Substitutions in a nanobody against an unannotated freshwater metagenome protein

The target, an unannotated protein from a freshwater metagenome, or possibly one domain of it: MATVRLRRGAQEDVAKADGSQLSAIANGLKKLQVSPDLRGEALGDNLAGYRKLVLGCRKLRIVYKYDPLEDLVIVIAIGRRRDEEVYKLALSRISDDSADSLGDI

The starting nanobody: QVQLVESGGGSVQAGGSLRLSCAASGTISSIYVMGWFRQAPGKEREGVAALRWRDGSTYYADSVKGRFTVSLDNAKNTVYLQMNSLKPEDTALYYCAALSFGGWYRGTVEVAIYWGQGTQVTVSA

In silico complex, binder last:
Amino acid sequence: MATVRLRRGAQEDVAKADGSQLSAIANGLKKLQVSPDLRGEALGDNLAGYRKLVLGCRKLRIVYKYDPLEDLVIVIAIGRRRDEEVYKLALSRISDDSADSLGDI
Amino acid sequence: QVQLVESGGGSVQAGGSLRLSCAASGTISSIYVMGWFRQAPGKEREGVAALRWRDGSTYYADSVKGRFTVSLDNAKNTVYLQMNSLKPEDTALYYCAALSFGGWYRGTVEVAIYWGQGTQVTVSA
Repeated sequence: MATVRLRRGAQEDVAKADGSQLSAIANGLKKLQVSPDLRGEALGDNLAGYRKLVLGCRKLRIVYKYDPLEDLVIVIAIGRRRDEEVYKLALSRISDDSADSLGDI
Repeated sequence: QVQLVESGGGSVQAGGSLRLSCAASGTISSIYVMGWFRQAPGKEREGVAALRWRDGSTYYADSVKGRFTVSLDNAKNTVYLQMNSLKPEDTALYYCAALSFGGWYRGTVEVAIYWGQGTQVTVSA
């Protein structure tokens, strides 16, 4: 099963979640442990190389990257689809965290 | 590194009560939240109730609010789900789950989700 890790921003997203969101997040994180490259949908444009998983509540998305060499999922953001909130959040975090990124490694 | 064992399922008539238990063992200090999920035949697994380990705050699905109560016995590392005023719609396989955080590495924390085996609850009309 793949290792799932949260970047700091994603951990903060979990900390802010209410109980119904936590249930959806837990289910989503479980799904990402198995075949994370087959889950969700690939993202394009400024988020090329990242994927999204739609959560059971349908209002939330997990934005993540999968490294198949390490069998590692890195979660960047967890947030609402509305007004492209989660994608804007992920994009800003990728820019801010480039020095701490697990990109080439 | 966290093991969860559920117990307390069974059959009752509508209006009855059951108490489910979920005993946690292993790396207890890593647990962030424990919760109860259920899955009825032909349906997706849904969250029922959750308890945040650090402060004991609780959350409930609307369908069970006022009827179900989640609680923690710190001495036994056991989370309970008290189910009152049961309805046939509550019939499902009930799972305990724990969301835990592990160690930090390069600005990330490992997250793990642990699941119990499930315990059947059947509510007859």

Numbering runs sequentially along each chain, not by an antibody scheme. All structures and effects here came from computational prediction, and none was confirmed by experiment.

The site comprised a target strand at T3 to L6, the turn at R7, and helical surface from R8 to Q33. The binder's CDR3 ran along the strand, with V109 and V111 hydrogen bonding backbone to backbone with target L6 and V4. Binder CDR2 and framework residues met the helical surface.

In round 1, Y105N, V111Y and I113V seemed to hurt predicted binding badly. The variant could not be placed reliably on the target. In CDR3, V111 had nestled against target V4, L6 and L29, and I113 against A26 and L29, while Y105 only grazed R5. Tyrosine may have been too large for the hydrophobic patch at V111, though the three changes could not be separated.

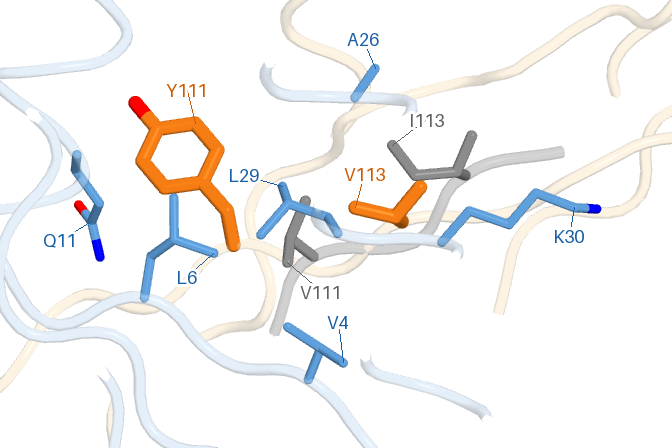
V111Y and I113V near target V4, L6, A26 and L29, with old side chains gray, new ones orange and target residues blue. Each close-up shows one of several predicted models, with close polar atoms joined by dashes; the description keeps to bonds found in a majority of the models.

In round 2, the predicted effect of L99W, F101Y and R106I, all in CDR3, was strongly detrimental. No dependable binding arrangement emerged. F101 had rested against target L6, Q11 and V14, and L99 lightly against V14 and L29, so an added hydroxyl or a bulky indole may have fitted poorly there. R106 had merely brushed the target's tail.

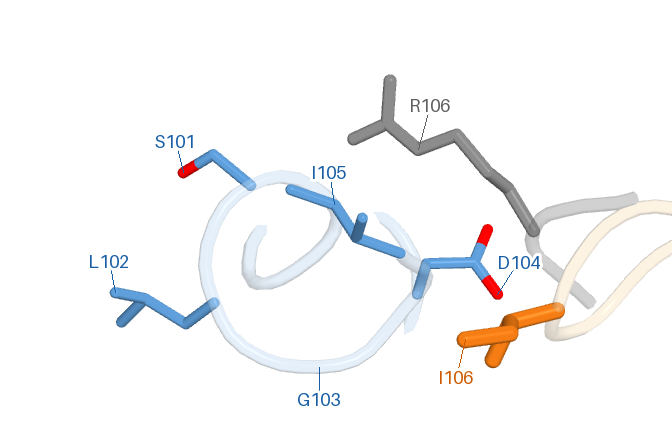
R106I beside target residues S101 to I105.

Round 3 made T108R and I113V, which would be expected to come out far behind the best design so far. The complex became uncertain. In CDR3, T108 had hydrogen bonded to target R5 and lain along R5, L6 and R7. Another arginine there could plausibly bring crowding and charge repulsion, while I113V shortened the side chain facing A26 and L29.

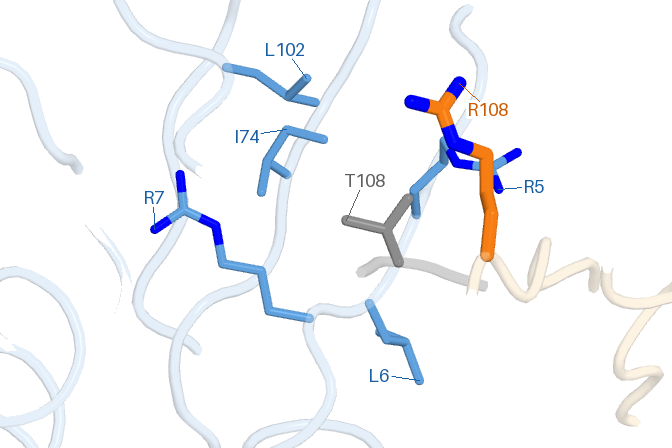
T108R, laid onto the earlier design's pose, near target R5, L6 and R7.

In round 4, R52V, F101G and I113V appeared to weaken predicted binding severely, leaving no trustworthy pose. R52 in CDR2 had hydrogen bonded to the backbone of target A15 and A17, which a valine side chain cannot do. F101G removed the ring against L6, Q11 and V14. I113V had now featured in three large losses, but never alone.

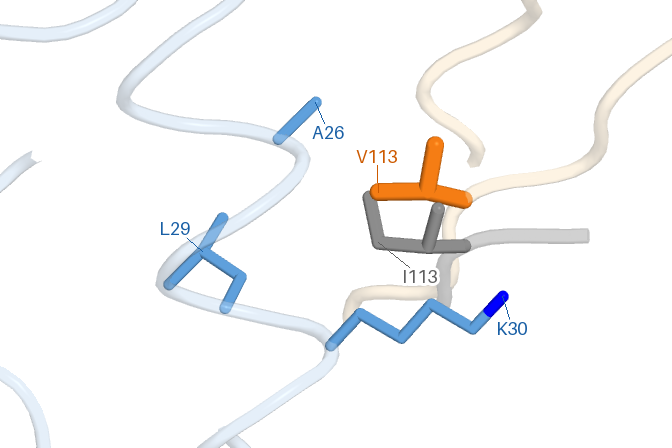
I113V near target A26, L29 and K30.

In round 5, the computed effect of W104Q and T108W on binding was very unfavorable. The model could not settle on a placement. W104 in CDR3 had lain against target R8 and Q11, offering a broad aromatic face that glutamine lacks. Tryptophan at 108 put a large ring where a small polar residue had fitted against R5.

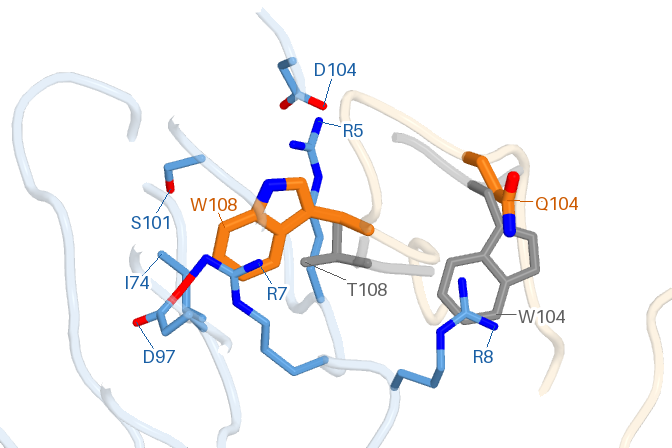
T108W and W104Q with target R5, R7, R8 and I74.

Round 6 made V109A and E110L in CDR3, a pair predicted to finish behind the best design so far. A109 kept the backbone bond to target L6 but lost valine's contact with Q11. L110 still touched R5, but gave up the salt bridge to it and the contact with T3. Backbone pairing therefore survived, and the lost side-chain interactions were the likely cost.

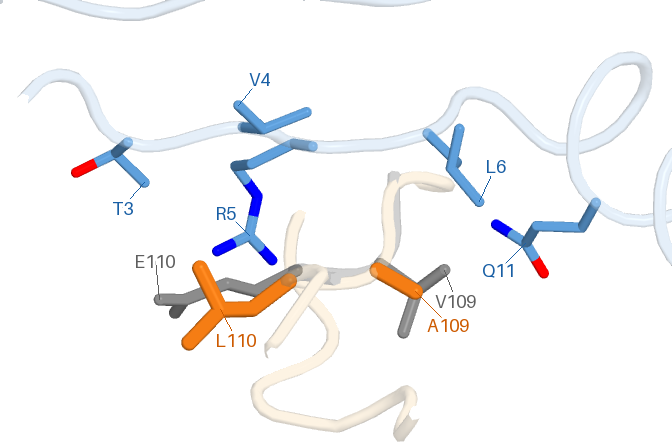
V109A and E110L with target T3 to L6 and Q11.

In round 7, G103Y, Y105G and R106G in CDR3 seemed to hurt predicted binding. The variant's position was unresolved. Binder G103 had made a backbone hydrogen bond to target R5, whereas Y105 and R106 had only slight contacts. Moving the glycines may have changed the loop's shape and flexibility.

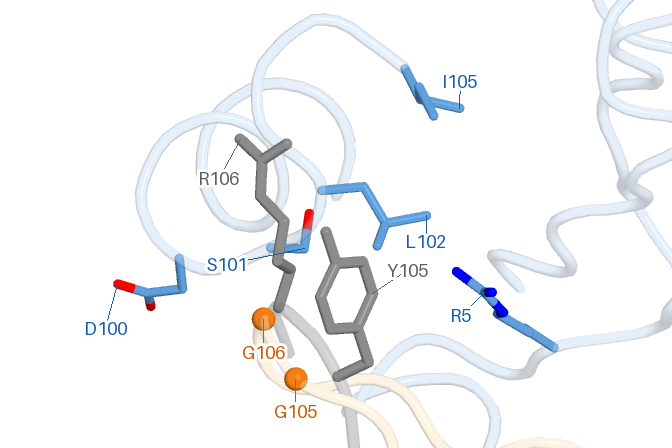
R106G and Y105G near target R5, S101, L102 and I105.

In round 8, the predicted effect of W53L and G107N on binding was neutral, and neither was retained. Position 53 in CDR2 had no lasting target contact with either side chain. In CDR3, N107 skimmed target L6, R7 and R8 as glycine had, adding only faint contacts with the tail.

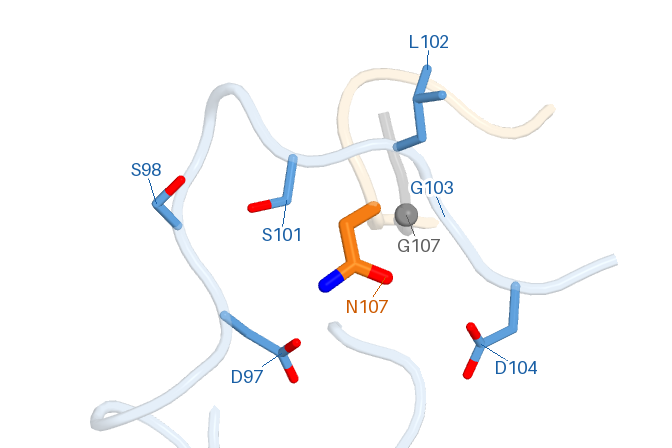
G107N near target residues D97, S98 and S101 to D104.

Round 9 made Y105L, R106W and G107P, which should, by prediction, trail the best design so far. L105 still grazed target R5, W106 shifted from the tail toward R8, and P107 gained a backbone bond with R8. However, binder W104 lost its contact with R8, and framework F37 its contact with N27. The new bond may have come at the expense of the surrounding fit.

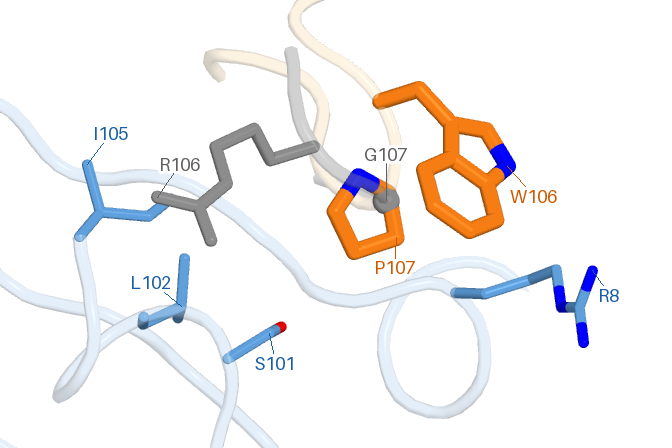
G107P and R106W with target R8, S101, L102 and I105.

In round 10, Y59F, G107F and V111S seemed to damage predicted binding heavily. No credible complex was found. Y59 in CDR2 had touched target D18 and G19, and G107F added bulk near L6 to R8. Serine at 111 was small and polar for the patch formed by V4, L6 and L29. Together with round 1, this suggested a need for a medium-sized aliphatic residue.

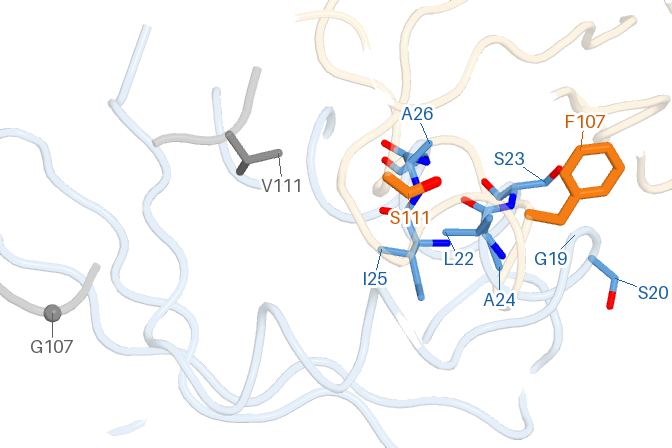
V111S and G107F, laid onto the earlier design's pose, with target residues G19 to N27.

In round 11, the modelled effect of F101N, G103S and V109P on binding was sharply negative, and the placement was again unreliable. Proline lacks an amide hydrogen, so it probably disrupted the pairing of position 109 with target L6. Asparagine also replaced the hydrophobic ring beside L6 and V14, and serine altered the glycine bonded to R5.

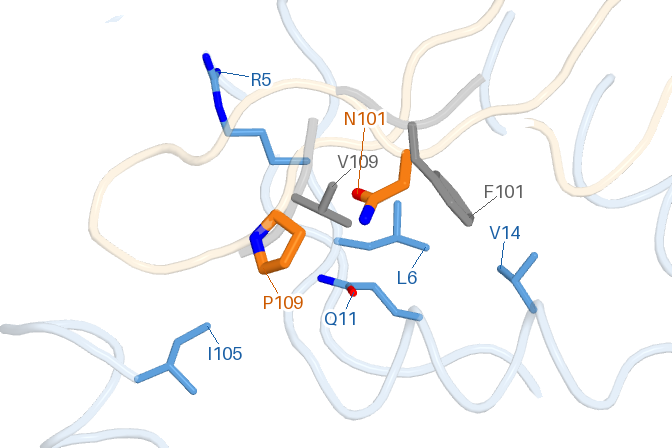
V109P and F101N with target R5, L6, Q11 and V14.

Round 12 made V33A, R52G and G107N, which would be expected to come out ahead of the best design so far. All three were carried forward. N107 now hydrogen bonded to target R8, including a backbone-to-backbone bond. G52 gave up arginine's bonds to A15 and A17, showing these to be dispensable here, and position 33 in CDR1 had no stable contact before or after. Because G107N had been part of a neutral pair in round 8, it could not simply be given the credit.

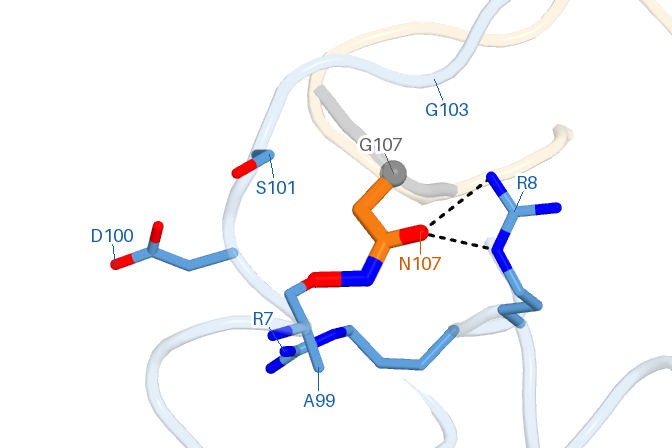
G107N with target R7, R8 and nearby tail residues.

In round 13, L99F and T108S seemed to hurt the predicted binding of this new design badly. The pose could no longer be trusted. L99 had lightly touched target V14, L22 and L29, where phenylalanine may have been too bulky. Serine kept a hydroxyl but lacked the methyl of T108, which had fitted against R5, L6, R7 and I74.

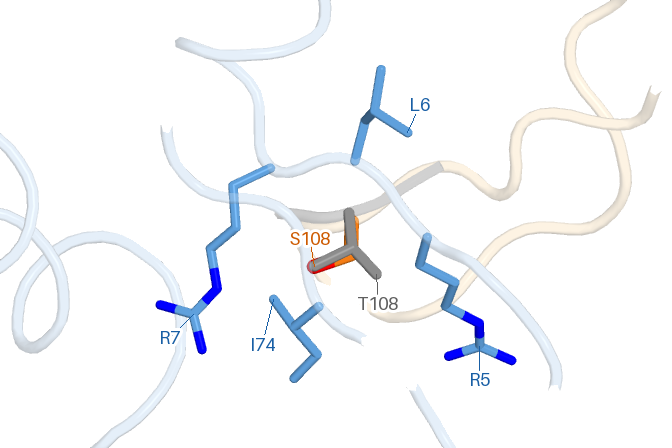
T108S with target R5, L6, R7 and I74.

In round 14, the predicted effect of Y105M and E110Y was strongly detrimental, with no well-defined complex. Y105 had only brushed target R5, but E110 had formed a salt bridge with it and touched T3. As in round 6, removing the negative charge accompanied a loss, consistent with R5 favoring an acidic partner.

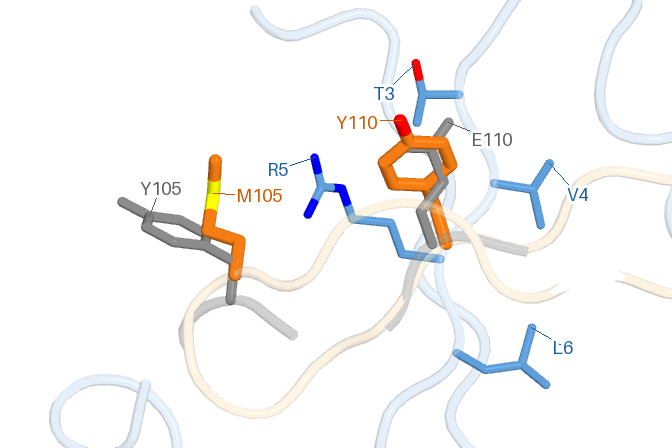
E110Y and Y105M with target T3 to L6.

Round 15 made Y105R and V109A, predicted to land far behind the best design so far. Docking became uncertain. Alanine shortened the side chain that had met target Q11, although V109A had kept a pose in round 6. Arginine at 105 may have added repulsion near target R5.

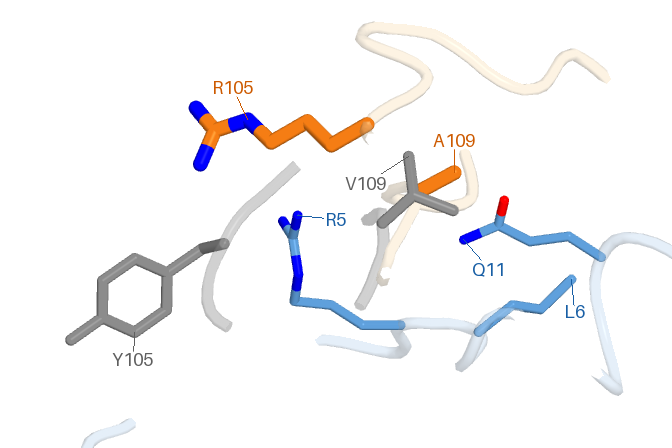
V109A and Y105R with target R5, L6 and Q11.

In round 16, F101T, Y105E and V109T appeared to reduce predicted binding greatly. No reliable arrangement remained. Threonines replaced the ring against target L6 and Q11 and the valine beside Q11, making both positions more polar. Any attraction between E105 and target R5 was evidently not enough to compensate.

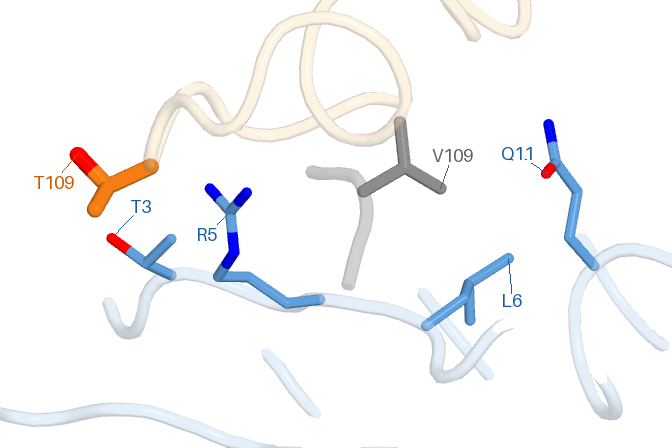
V109T, laid onto the earlier design's pose, with target T3, R5, L6 and Q11.

In round 17, the predicted effect of Y59W and N107G on binding was favorable, and both were kept. W59 lay against target G19 and S20, where tyrosine had met D18 and G19, and binder I113 gained a contact with K30. Restoring G107 gave up the hydrogen bonds to R8, so these too were dispensable. The broad indole may have suited the small residues at the start of this helix, though it was not tried alone.

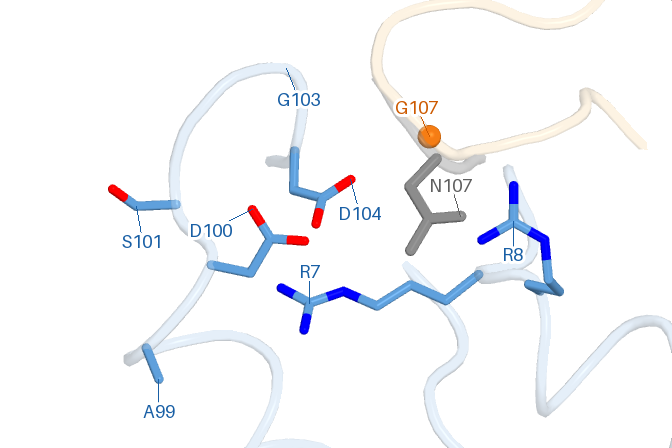
N107G with target R7, R8 and nearby tail residues.

Round 18 made F101W and Y105T, which would be expected to fall far behind the best design so far. The model gave no convincing placement. Tryptophan may have overfilled the space F101 occupied against target L6, Q11 and V14. Y105 had only grazed R5, so its contacts offered little explanation.

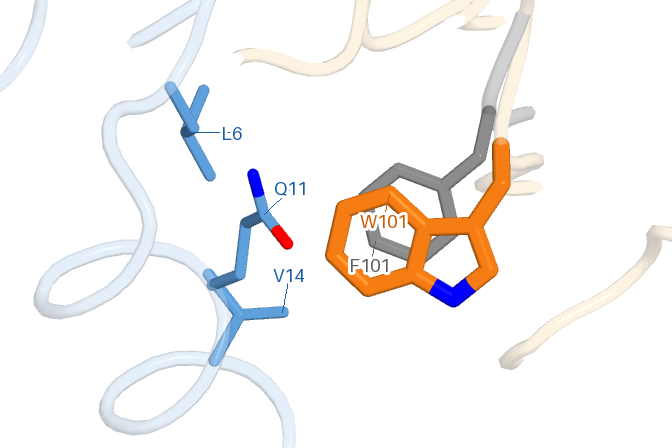
F101W with target L6, Q11 and V14.

In round 19, Y32W, F101L and R106L seemed to hurt predicted binding badly. L101 kept target L6 but lost Q11 and V14. W32 in CDR1 settled against A15, and L106 moved from target G103 to L102 and I105. Binder A33, S57 and W59 gained contacts with target L22, G19 and S23, respectively, while framework F37 lost S23 and R45 lost its backbone bond to N27. The binder had apparently shifted, and its new contacts did not repay the losses.

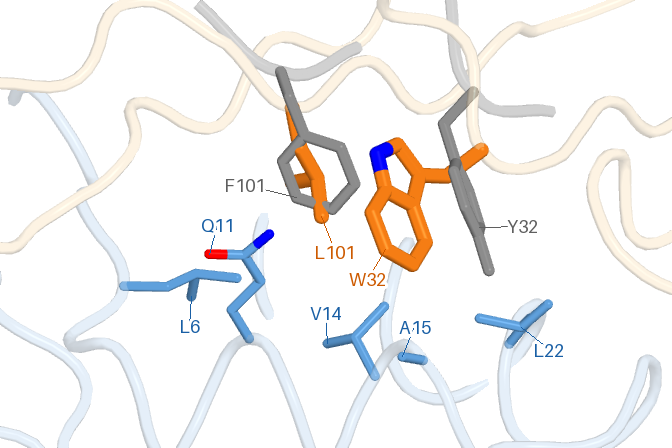
F101L and Y32W with target L6, Q11, V14, A15 and L22.

The best design overall came from round 17 and differed from the start by V33A, R52G and Y59W. Its predicted binding was far better than the starting design's, with a moderately confident interface.

The final sequence: QVQLVESGGGSVQAGGSLRLSCAASGTISSIYAMGWFRQAPGKEREGVAALGWRDGSTWYADSVKGRFTVSLDNAKNTVYLQMNSLKPEDTALYYCAALSFGGWYRGTVEVAIYWGQGTQVTVSA

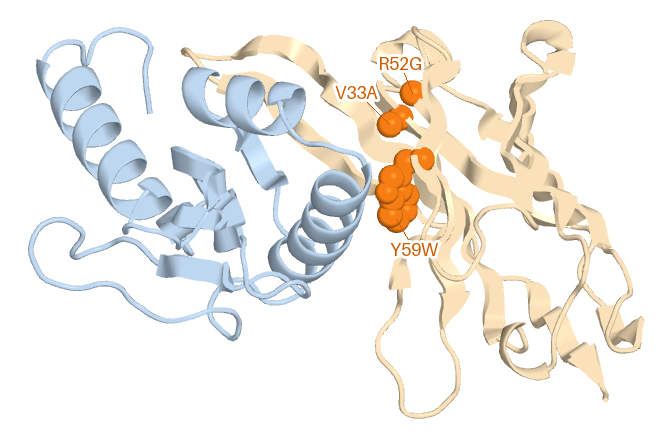
The final complex, with the target pale blue, the binder pale orange and side chains that differ from the start as orange spheres.

The predictions favored a CDR3 that paired with the target strand and kept its original side chains. Binder V109 and V111 supplied backbone bonds to target L6 and V4, with small, polar T108 and acidic E110 engaging R5, helped by the backbone of binder G103. Aliphatic V111 and I113 covered the hydrophobic surface around L29. Phenylalanine at 101 fitted L6, Q11 and V14, and every variant replacing it fared far worse, while W104 offered an aromatic face to R8 and Q11. Framework F37, R45 and W115 met target S23, N27 and K30, although R45 lay close to the like charge of K30.

The predicted gains came with lasting changes outside CDR3: small residues at 33 and 52, and tryptophan at 59 against target G19 and S20. The predictions argued against proline at 109, loss of the charge at 110, bulk at 99 or 108, and large or polar residues at 111. Every variant that changed Y105 also lost ground, despite that residue's slight contact. Since substitutions always came in groups, these preferences remained inferences about the individual positions.